Designing a nanobody against a bacterial cold-shock protein

The target is a bacterial cold-shock protein, a member of a family of small proteins that bind single-stranded nucleic acids. The site lies mostly on its beta strands, where exposed aromatic rings are bordered by charged residues.

Target sequence: METGIVKWFNDAKGYGFISSDSGGADLYASSSEIKDGSHTLRESQRVSFVVKVGPEGKQQATNIQPL

Starting nanobody: QVQLQESGGGLVQAGGSLTLSCAVSGLTLSDNAIGWFRQAPGKEREFVAAILWSSGSTYYTDSVKGRFTISRDNAKNTVFLQMNSLKPEDTAVYYCAALETKSDLGLDYGHLYDYWGQGTQVTVSS

Predicted starting complex, target first:
């Protein structure tokens, strides 16, 4: 379980990127992983998530919940 | 109708050089990234390099840094991949792809790219 801040989110394409509080590369965030029913995030929003390896071996944020 | 057409692939000896081209039609490049990906038989597709059209900034996977150079010709809507010091491990089908973005994030995520070319084969013999 990690926490971070949404850098940006594109509602039309259904994805964005999260900056983890623990550092490292920014994390891909799909709207399908947003677990509060909204399917969207706002820039600078604080969130919790789990990091998993996704397609092509790239990391992504999963089980995303606004804080 | 957006089309991306790769060219310049072929057979080359190890240590040699090739230049790949990607001609983009049906899309006015502005808030776009153009990326090169490659796929060798039996392997997952992997990111090679990208150029962000708005800034001209370039990005490379670690295994090609210092050997490959991505560049563009704005007037021709064409992107180039100069490949030097080629190794047998560089053998793959090379694809160019286009992504609508203003951001330098996600350029190495192939599944985010909106448009894809048909690919050009590069074979590096030992």
């Amino acid at each position: 379980m990690e926490t971070g801040i949404v850098k940006w989110f594109n509602d039309a394409k259904g994805y964005g990127f999260i900056s983890s509080d623990s550092g490292g590369a920014d994390l891909y965030a799909s709207s399908s992983e947003i677990k509060d029913g909204s399917h969207t995030l706002r820039e600078s929003q604080r969130v919790s998530f789990v990091v998993k390896v996704g397609p092509e071996g790239k990391q992504q944020a999963t089980n995303i919940q606004p804080l | 109708q957006v089309q991306l057409q790769e060219s310049g692939g072929g057979l080359v000896q190890a240590g040699g050089s090739l230049t790949l081209s990607c001609a983009v039609s049906g899309l006015t490049l502005s808030d776009n990234a153009i990326g090169w990906f490659r796929q060798a038989p039996g392997k997952e597709r992997e990111f090679v390099a990208a150029i962000l059209w708005s800034s001209g900034s370039t990005y490379y996977t670690d295994s090609v840094k210092g050997r490959f150079t991505i560049s563009r010709d704005n007037a021709k809507n064409t992107v180039f991949l100069q490949m030097n010091s080629l190794k047998p491990e560089d053998t793959a089908v090379y694809y160019c792809a286009a992504l609508e973005t203003k951001s330098d994030l996600g350029l190495d995520y192939g599944h985010l790219y909106d448009y894809w070319g048909q690919g050009t084969q590069v074979t590096v013999s030992s």

Every structure and binding effect described here is computed, not measured. Residues are numbered sequentially along each chain, without an antibody numbering scheme.

The starting nanobody engages mainly through its CDR3 loop, where Ser103, Leu105, Tyr109 and Leu112 cover the target's Trp8, Tyr15, Phe17 and Tyr28. Around them, binder Asp108, Asp114 and framework Arg45 form salt bridges with target Lys58, Lys13 and Glu56, respectively. Each candidate modifies the best design so far, called the current lead.

1. Relative to the starting design, Leu99→Tyr makes the predicted interaction weaker. Leu99, in CDR3, only grazes target Lys13 and Tyr15. With tyrosine there, the nanobody cannot be placed reliably, so the new contacts are unknown, though a large ring may fit poorly here. The starting design remains the lead.

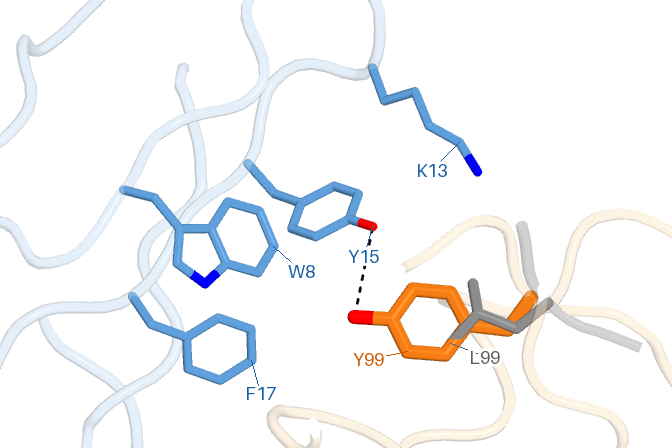
Leu99→Tyr, with the old side chain in gray, the new one in orange, and target Trp8, Lys13, Tyr15 and Phe17 in blue. Here and below, any dashes link polar atoms that lie close in one sampled model; a bond that most other predictions lack is treated as absent in the text.

2. Leu105→Asn with Asp108→Asn, both in CDR3, makes for a better predicted binder. Leu105 rests against target Trp8, Phe17 and Asp26. Asparagine keeps the contact with both rings and adds hydrogen bonds to Lys7, Trp8 and Asp26. Binder Asn108 still touches target Lys58 but gives up the salt bridge. The new hydrogen bonds plausibly outweigh that loss, although neither substitution is tested alone. Both carry forward.

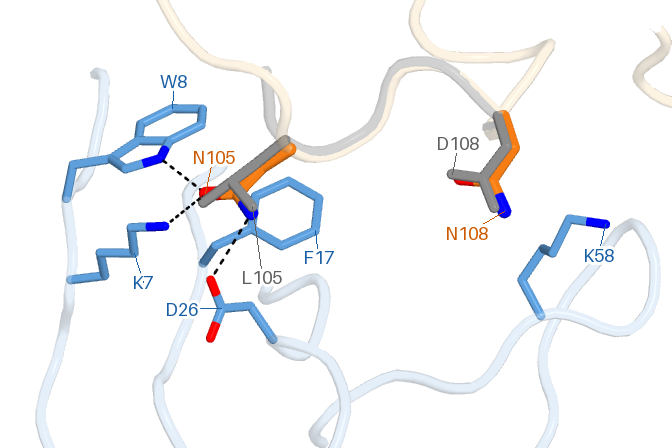
Leu105→Asn and Asp108→Asn beside target Lys7, Trp8, Phe17, Asp26 and Lys58.

3. For Asn105→Gln with Gly110→Ala, the computed binding outlook is likely negative. The longer glutamine keeps the hydrogen bonds to target Trp8 and Asp26 but loses the one to Lys7. Ala110 preserves a backbone hydrogen bond to target Glu56, which gains contact with binder His111 and loses its salt bridge to binder Arg45. Either substitution could be responsible, and neither is kept.

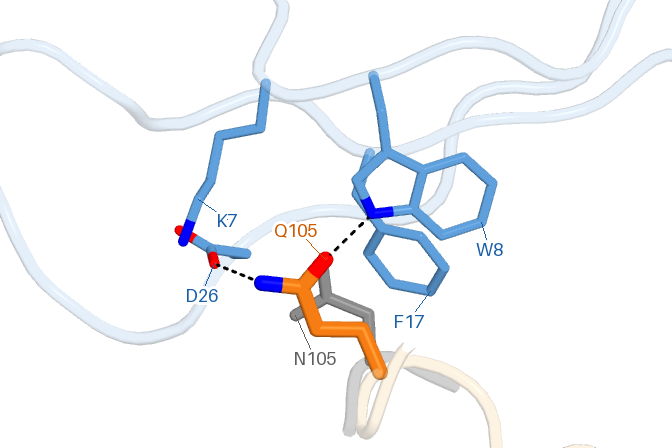
Asn105→Gln beside target Lys7, Trp8, Phe17 and Asp26.

4. Compared with the current lead, Ser103→Tyr with Asn105→Val makes the modelled interaction far weaker. Both original residues touch and hydrogen-bond to target Trp8, whereas the candidate finds no dependable position. Valine's side chain cannot form hydrogen bonds, and tyrosine may be too bulky for the serine's place. The pair is dropped.

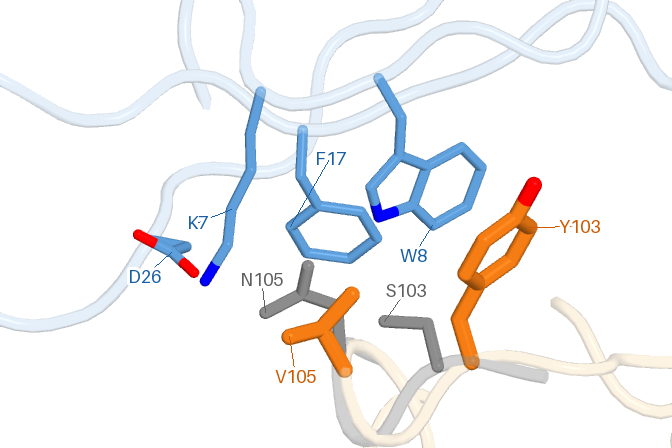
Ser103→Tyr and Asn105→Val with target Lys7, Trp8, Phe17 and Asp26.

5. Ala33→Ser in CDR1 with Asp114→Glu in CDR3 is predicted to make a better binder. Position 33 has no consistent target contact before or after. Glu114 keeps the salt bridge to target Lys13, while binder Asn108 slips away from target Lys58. Glutamate's extra reach may suit the bridge, but the contacts do not clearly explain the gain. This becomes the current lead.

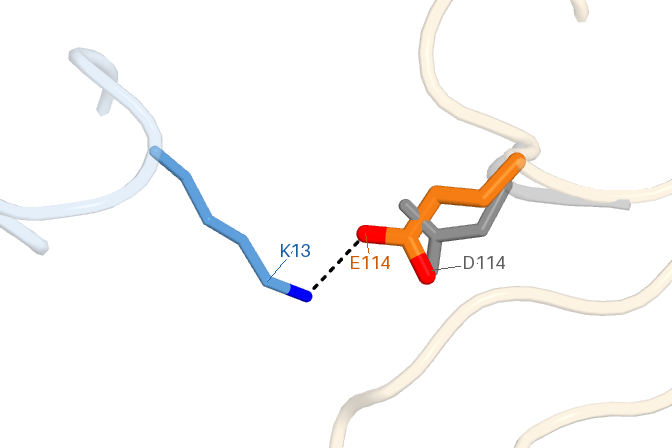
Asp114→Glu beside target Lys13.

6. With Leu99→Met and Asn105→Tyr, the predicted binding outlook is strongly negative. Leu99 is peripheral, but Asn105 hydrogen-bonds to target Lys7, Trp8 and Asp26, an arrangement that a large ring probably cannot reproduce. The resulting complex is too uncertain to confirm this, and the lead stands.

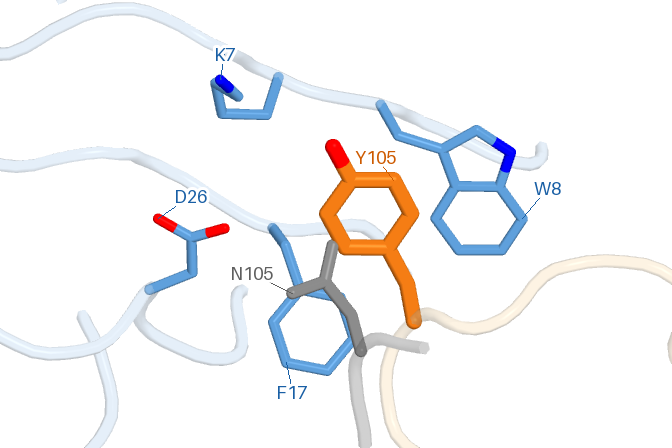
Asn105→Tyr among target Lys7, Trp8, Phe17 and Asp26.

7. Relative to the current lead, Ser103→Met with Asn105→His weakens the computed interaction. Methionine still lies against target Trp8 but lacks serine's hydrogen bond to it. Histidine keeps the bonds to target Trp8 and Asp26 while losing Lys7. These missing polar contacts may explain the decline, and both substitutions are discarded.

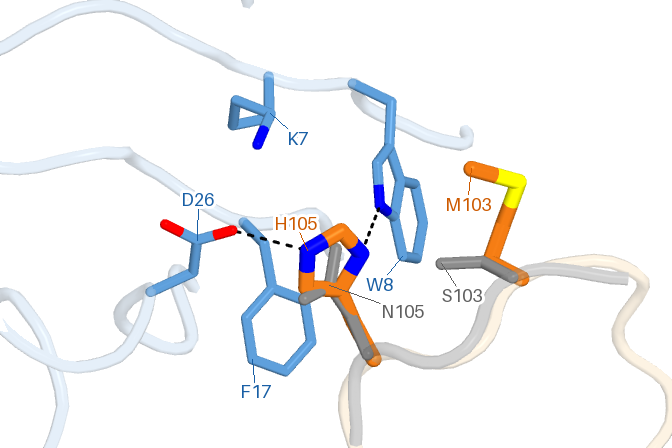
Ser103→Met and Asn105→His near target Lys7, Trp8, Phe17 and Asp26.

8. Asn108→Ser with Glu114→Tyr makes for a far worse predicted binder, with no trustworthy bound structure. Asn108 only brushes target Glu56 and Lys58, whereas Glu114 pairs with target Lys13. Removing that negative charge is a natural suspect, although the serine may contribute. Neither carries forward.

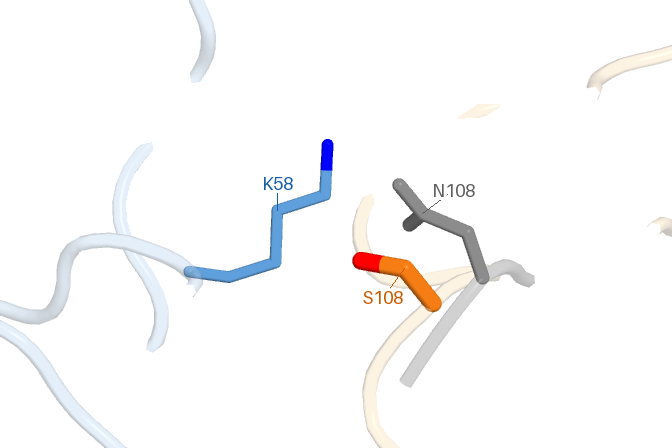
Asn108→Ser beside target Lys58.

9. For Leu99→Val alone, the modelled binding outlook is likely negative. Valine skims target Lys13 and Tyr15 much as leucine does, but binder His111 loses its contact with target Tyr28. Since both a larger and a smaller replacement fare worse, Leu99 may help set the shape of CDR3. Leucine stays.

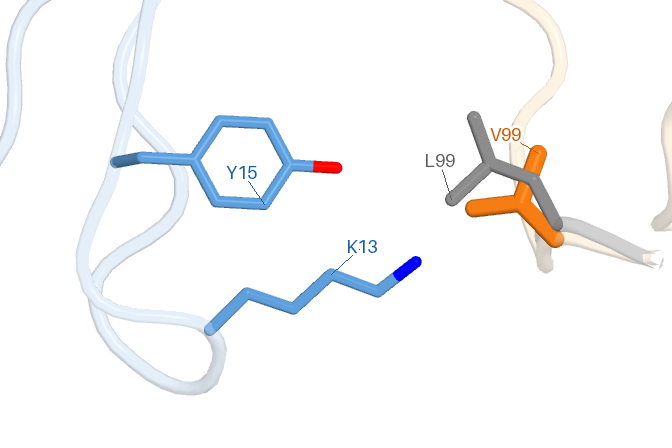
Leu99→Val near target Lys13 and Tyr15.

10. Against the current lead, Tyr109→Trp makes the predicted interaction far weaker. This CDR3 tyrosine nestles among target Phe17, Tyr28 and Lys58 and hydrogen-bonds to the backbone of Gln59. The tryptophan version has no reliable placement. Its ring is larger and has no hydroxyl, which suggests that being aromatic is not enough here. Tyrosine is retained.

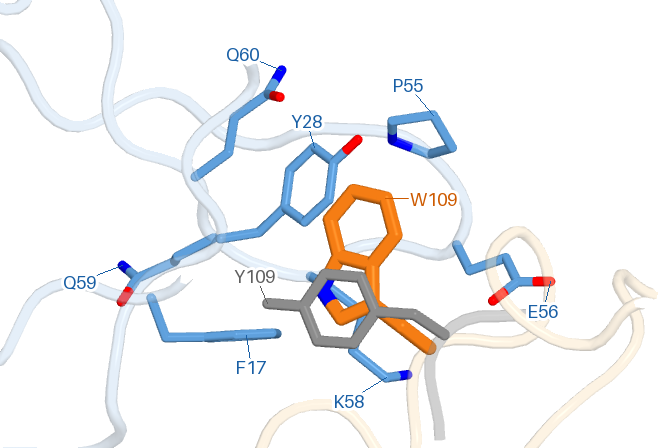
Tyr109→Trp with target residues including Phe17, Tyr28, Lys58 and Gln59.

11. Asn108→Asp with Gly110→Arg is expected to leave binding about unchanged. Asp108 restores the salt bridge to target Lys58. Arg110 keeps the backbone bond to target Glu56 and also leans against that residue. Binder Asp104 gains a salt bridge to target Lys7, and binder His111 trades target Tyr28 for contact and a hydrogen bond with Glu56, while binder Arg45 loses its bridge. Gains and losses appear to cancel, and the lead stays as it is.

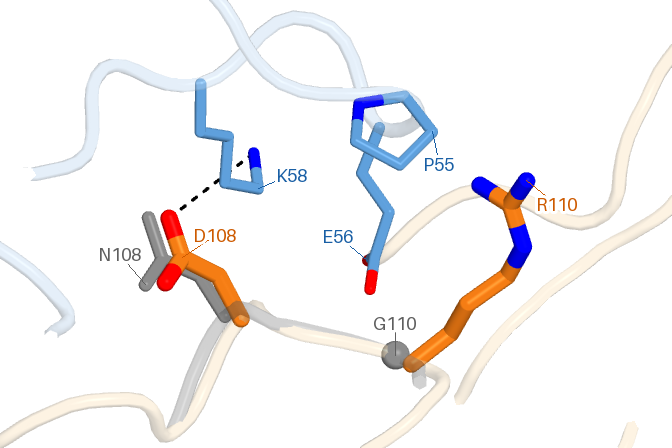
Asn108→Asp and Gly110→Arg beside target Pro55, Glu56 and Lys58.

12. For Gly106→Ser in CDR3, the computed binding outlook is strongly negative. Glycine hardly reaches target Phe17, and serine makes fuller contact with it. However, neighbouring binder Asn105 no longer sits snugly against target Lys7 and Trp8. Even a small side chain here seems to disturb a more useful interaction next door, and glycine stays.

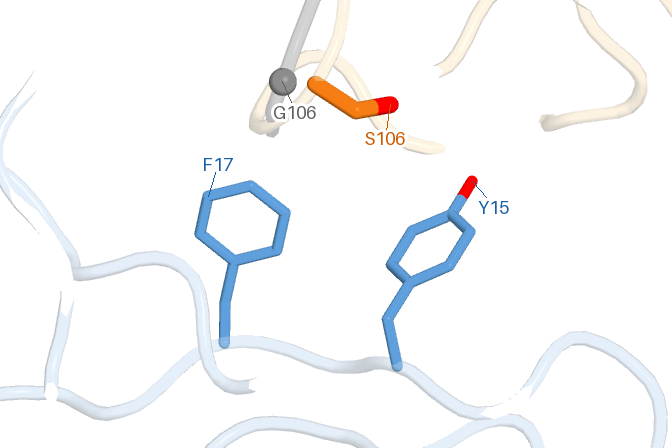
Gly106→Ser near target Tyr15 and Phe17.

13. Relative to the current lead, Asn108→Pro with Tyr109→Leu makes the modelled interaction far weaker, and no clear binding arrangement emerges. Leucine lacks the flat ring that meets target Phe17 and Tyr28, and its side chain cannot hydrogen-bond to Gln59. Proline replaces a lightly engaged residue but may distort the loop. Both are dropped.

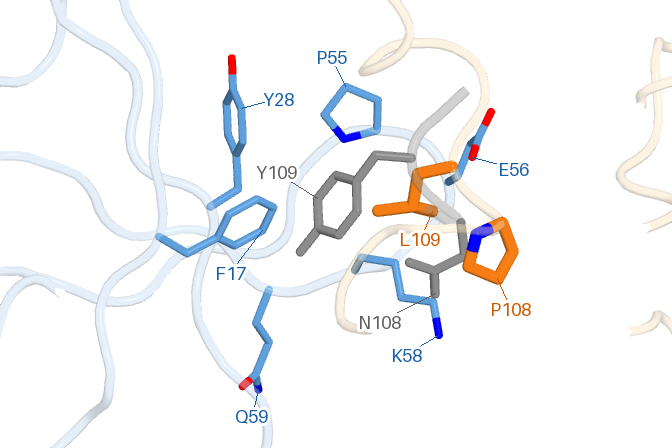
Asn108→Pro and Tyr109→Leu with target residues including Phe17, Tyr28, Lys58 and Gln59.

14. Tyr109→Arg with Gly110→Pro makes for a far worse predicted binder, whose position on the target is uncertain. Arginine would replace the aromatic ring with a positive charge near target Lys58. Proline would constrain the backbone where Gly110 bonds to target Glu56. Either could do harm, and the lead is unchanged.

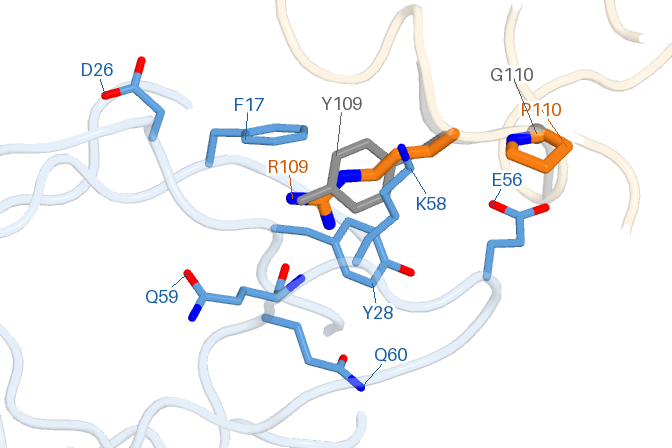
Tyr109→Arg and Gly110→Pro laid onto the earlier design's pose, near target Phe17, Tyr28, Glu56 and Lys58.

15. For Gly110→Pro by itself, the predicted binding outlook is strongly negative, again without a dependable complex. Proline therefore does damage even with Tyr109 intact. Glycine, alanine and arginine all maintain the backbone hydrogen bond to target Glu56, so proline's missing amide hydrogen or restricted geometry is a plausible cause. It is not kept.

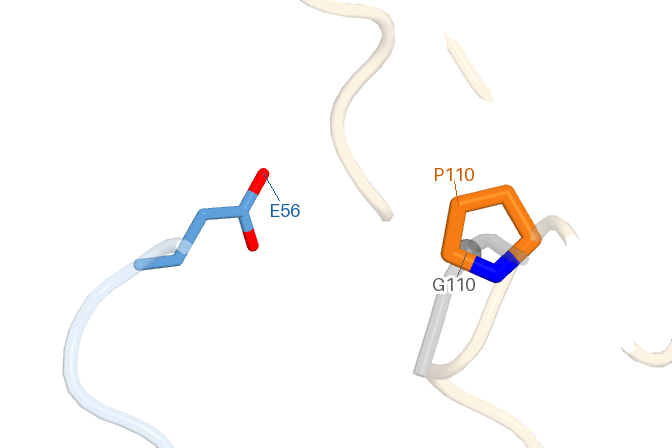
Gly110→Pro beside target Glu56.

16. Compared with the current lead, Leu52→Arg in CDR2 makes the computed interaction stronger. Neither side chain has a lasting contact with the target. Elsewhere, the binder's framework Glu44 settles against target Glu56 and hydrogen-bonds to the backbones of Glu56 and Gly57, while binder His111 loses contact with target Pro55. The effect appears indirect, and the contacts do not show how it arises. Arg52 joins the lead.

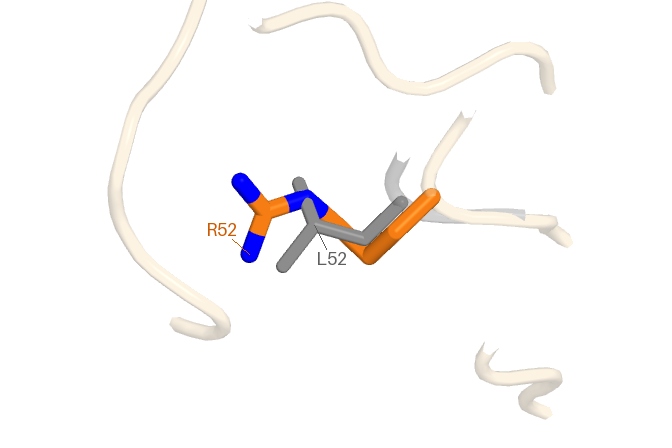
Leu52→Arg, with no target residue close enough to be drawn.

17. His111→Asp with Leu112→Met, both in CDR3, is predicted to make a far worse binder. In the lead, His111 lies against target Tyr28, and Leu112 spans target Tyr15, Phe17 and Tyr28. The candidate cannot be positioned with confidence. A carboxylate and a more flexible chain may suit this aromatic surface poorly, but their effects cannot be separated. Neither is adopted.

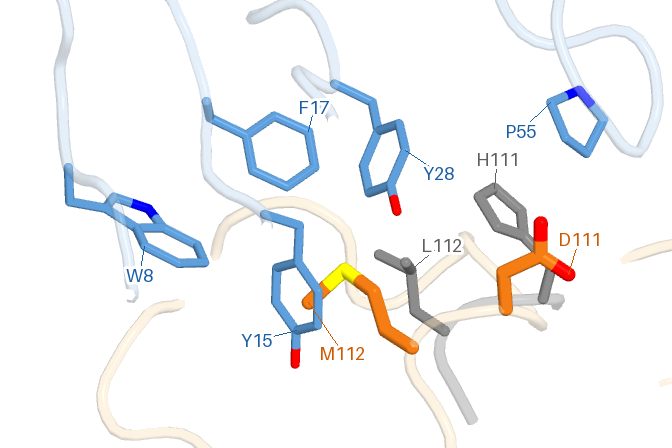
His111→Asp and Leu112→Met with target Trp8, Tyr15, Phe17, Tyr28 and Pro55.

18. For Ser103→Asp with Asn105→His, the modelled binding outlook is strongly negative. Asp103 still hydrogen-bonds to target Trp8 but no longer rests against it, and His105 keeps the bonds to Trp8 and Asp26 while losing touch with Lys7. Binder Glu100 gains a salt bridge to target Lys13, but binder Glu44 and Arg45 lose close contact with target Glu56, and Glu44 loses its bond to Gly57. The losses seem to dominate, and the lead stands.

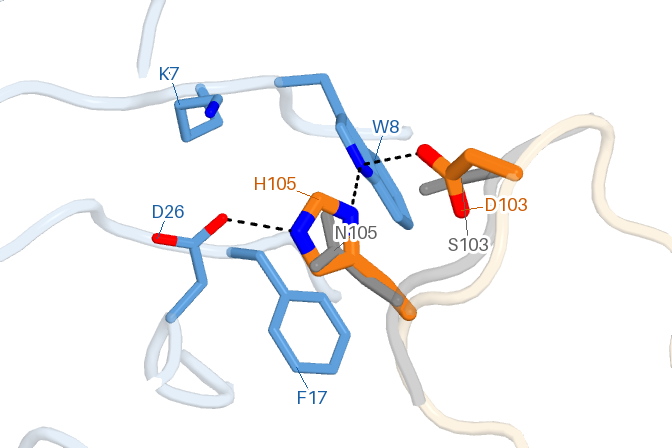
Ser103→Asp and Asn105→His beside target Lys7, Trp8, Phe17 and Asp26.

The best design overall is candidate 16, which carries Ala33→Ser, Leu52→Arg, Leu105→Asn, Asp108→Asn and Asp114→Glu. It is predicted to bind far better than the starting nanobody, and its interface is modelled with confidence.

Final nanobody: QVQLQESGGGLVQAGGSLTLSCAVSGLTLSDNSIGWFRQAPGKEREFVAAIRWSSGSTYYTDSVKGRFTISRDNAKNTVFLQMNSLKPEDTAVYYCAALETKSDNGLNYGHLYEYWGQGTQVTVSS

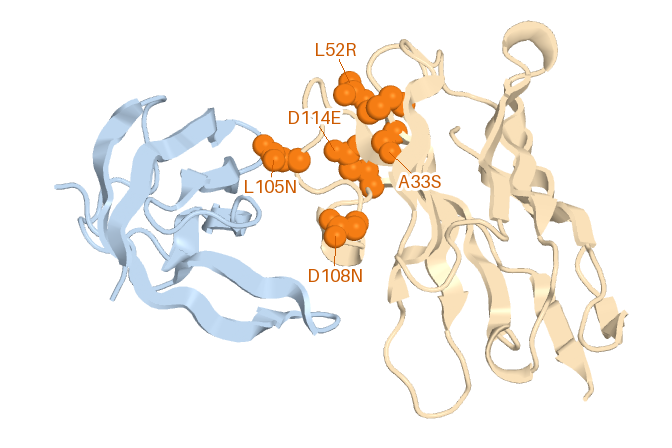
The final complex, with the target in pale blue, the binder in pale orange, and side chains that differ from the start as orange spheres.

The predictions favor a CDR3 that covers the target's aromatic rings while hydrogen-bonding around them. Near target Trp8, that means compact polar residues: serine at binder position 103, and asparagine at 105, which also reaches Lys7, Phe17 and Asp26. Over target Tyr15, Phe17 and Tyr28, the favored set is binder Tyr109, His111 and Leu112, with the tyrosine also bonding to the backbone of target Gln59.

At the edges, they favor an acidic residue at binder position 114 facing target Lys13, and backbone hydrogen bonds from binder Glu100 and Gly110 to target Lys13 and Glu56. Framework Glu44 and Arg45 also engage Glu56. Leucine at 99 and arginine at 52 are preferred despite little or no direct contact, while a salt bridge from position 108 appears dispensable.

The changes to avoid, judging by single substitutions, are tyrosine or valine at 99, serine in place of Gly106, tryptophan at 109 and proline at 110. Larger residues at 103 and 105 are also disfavored, though they are tested only in pairs. An added contact is no guarantee of better predicted binding when it displaces others.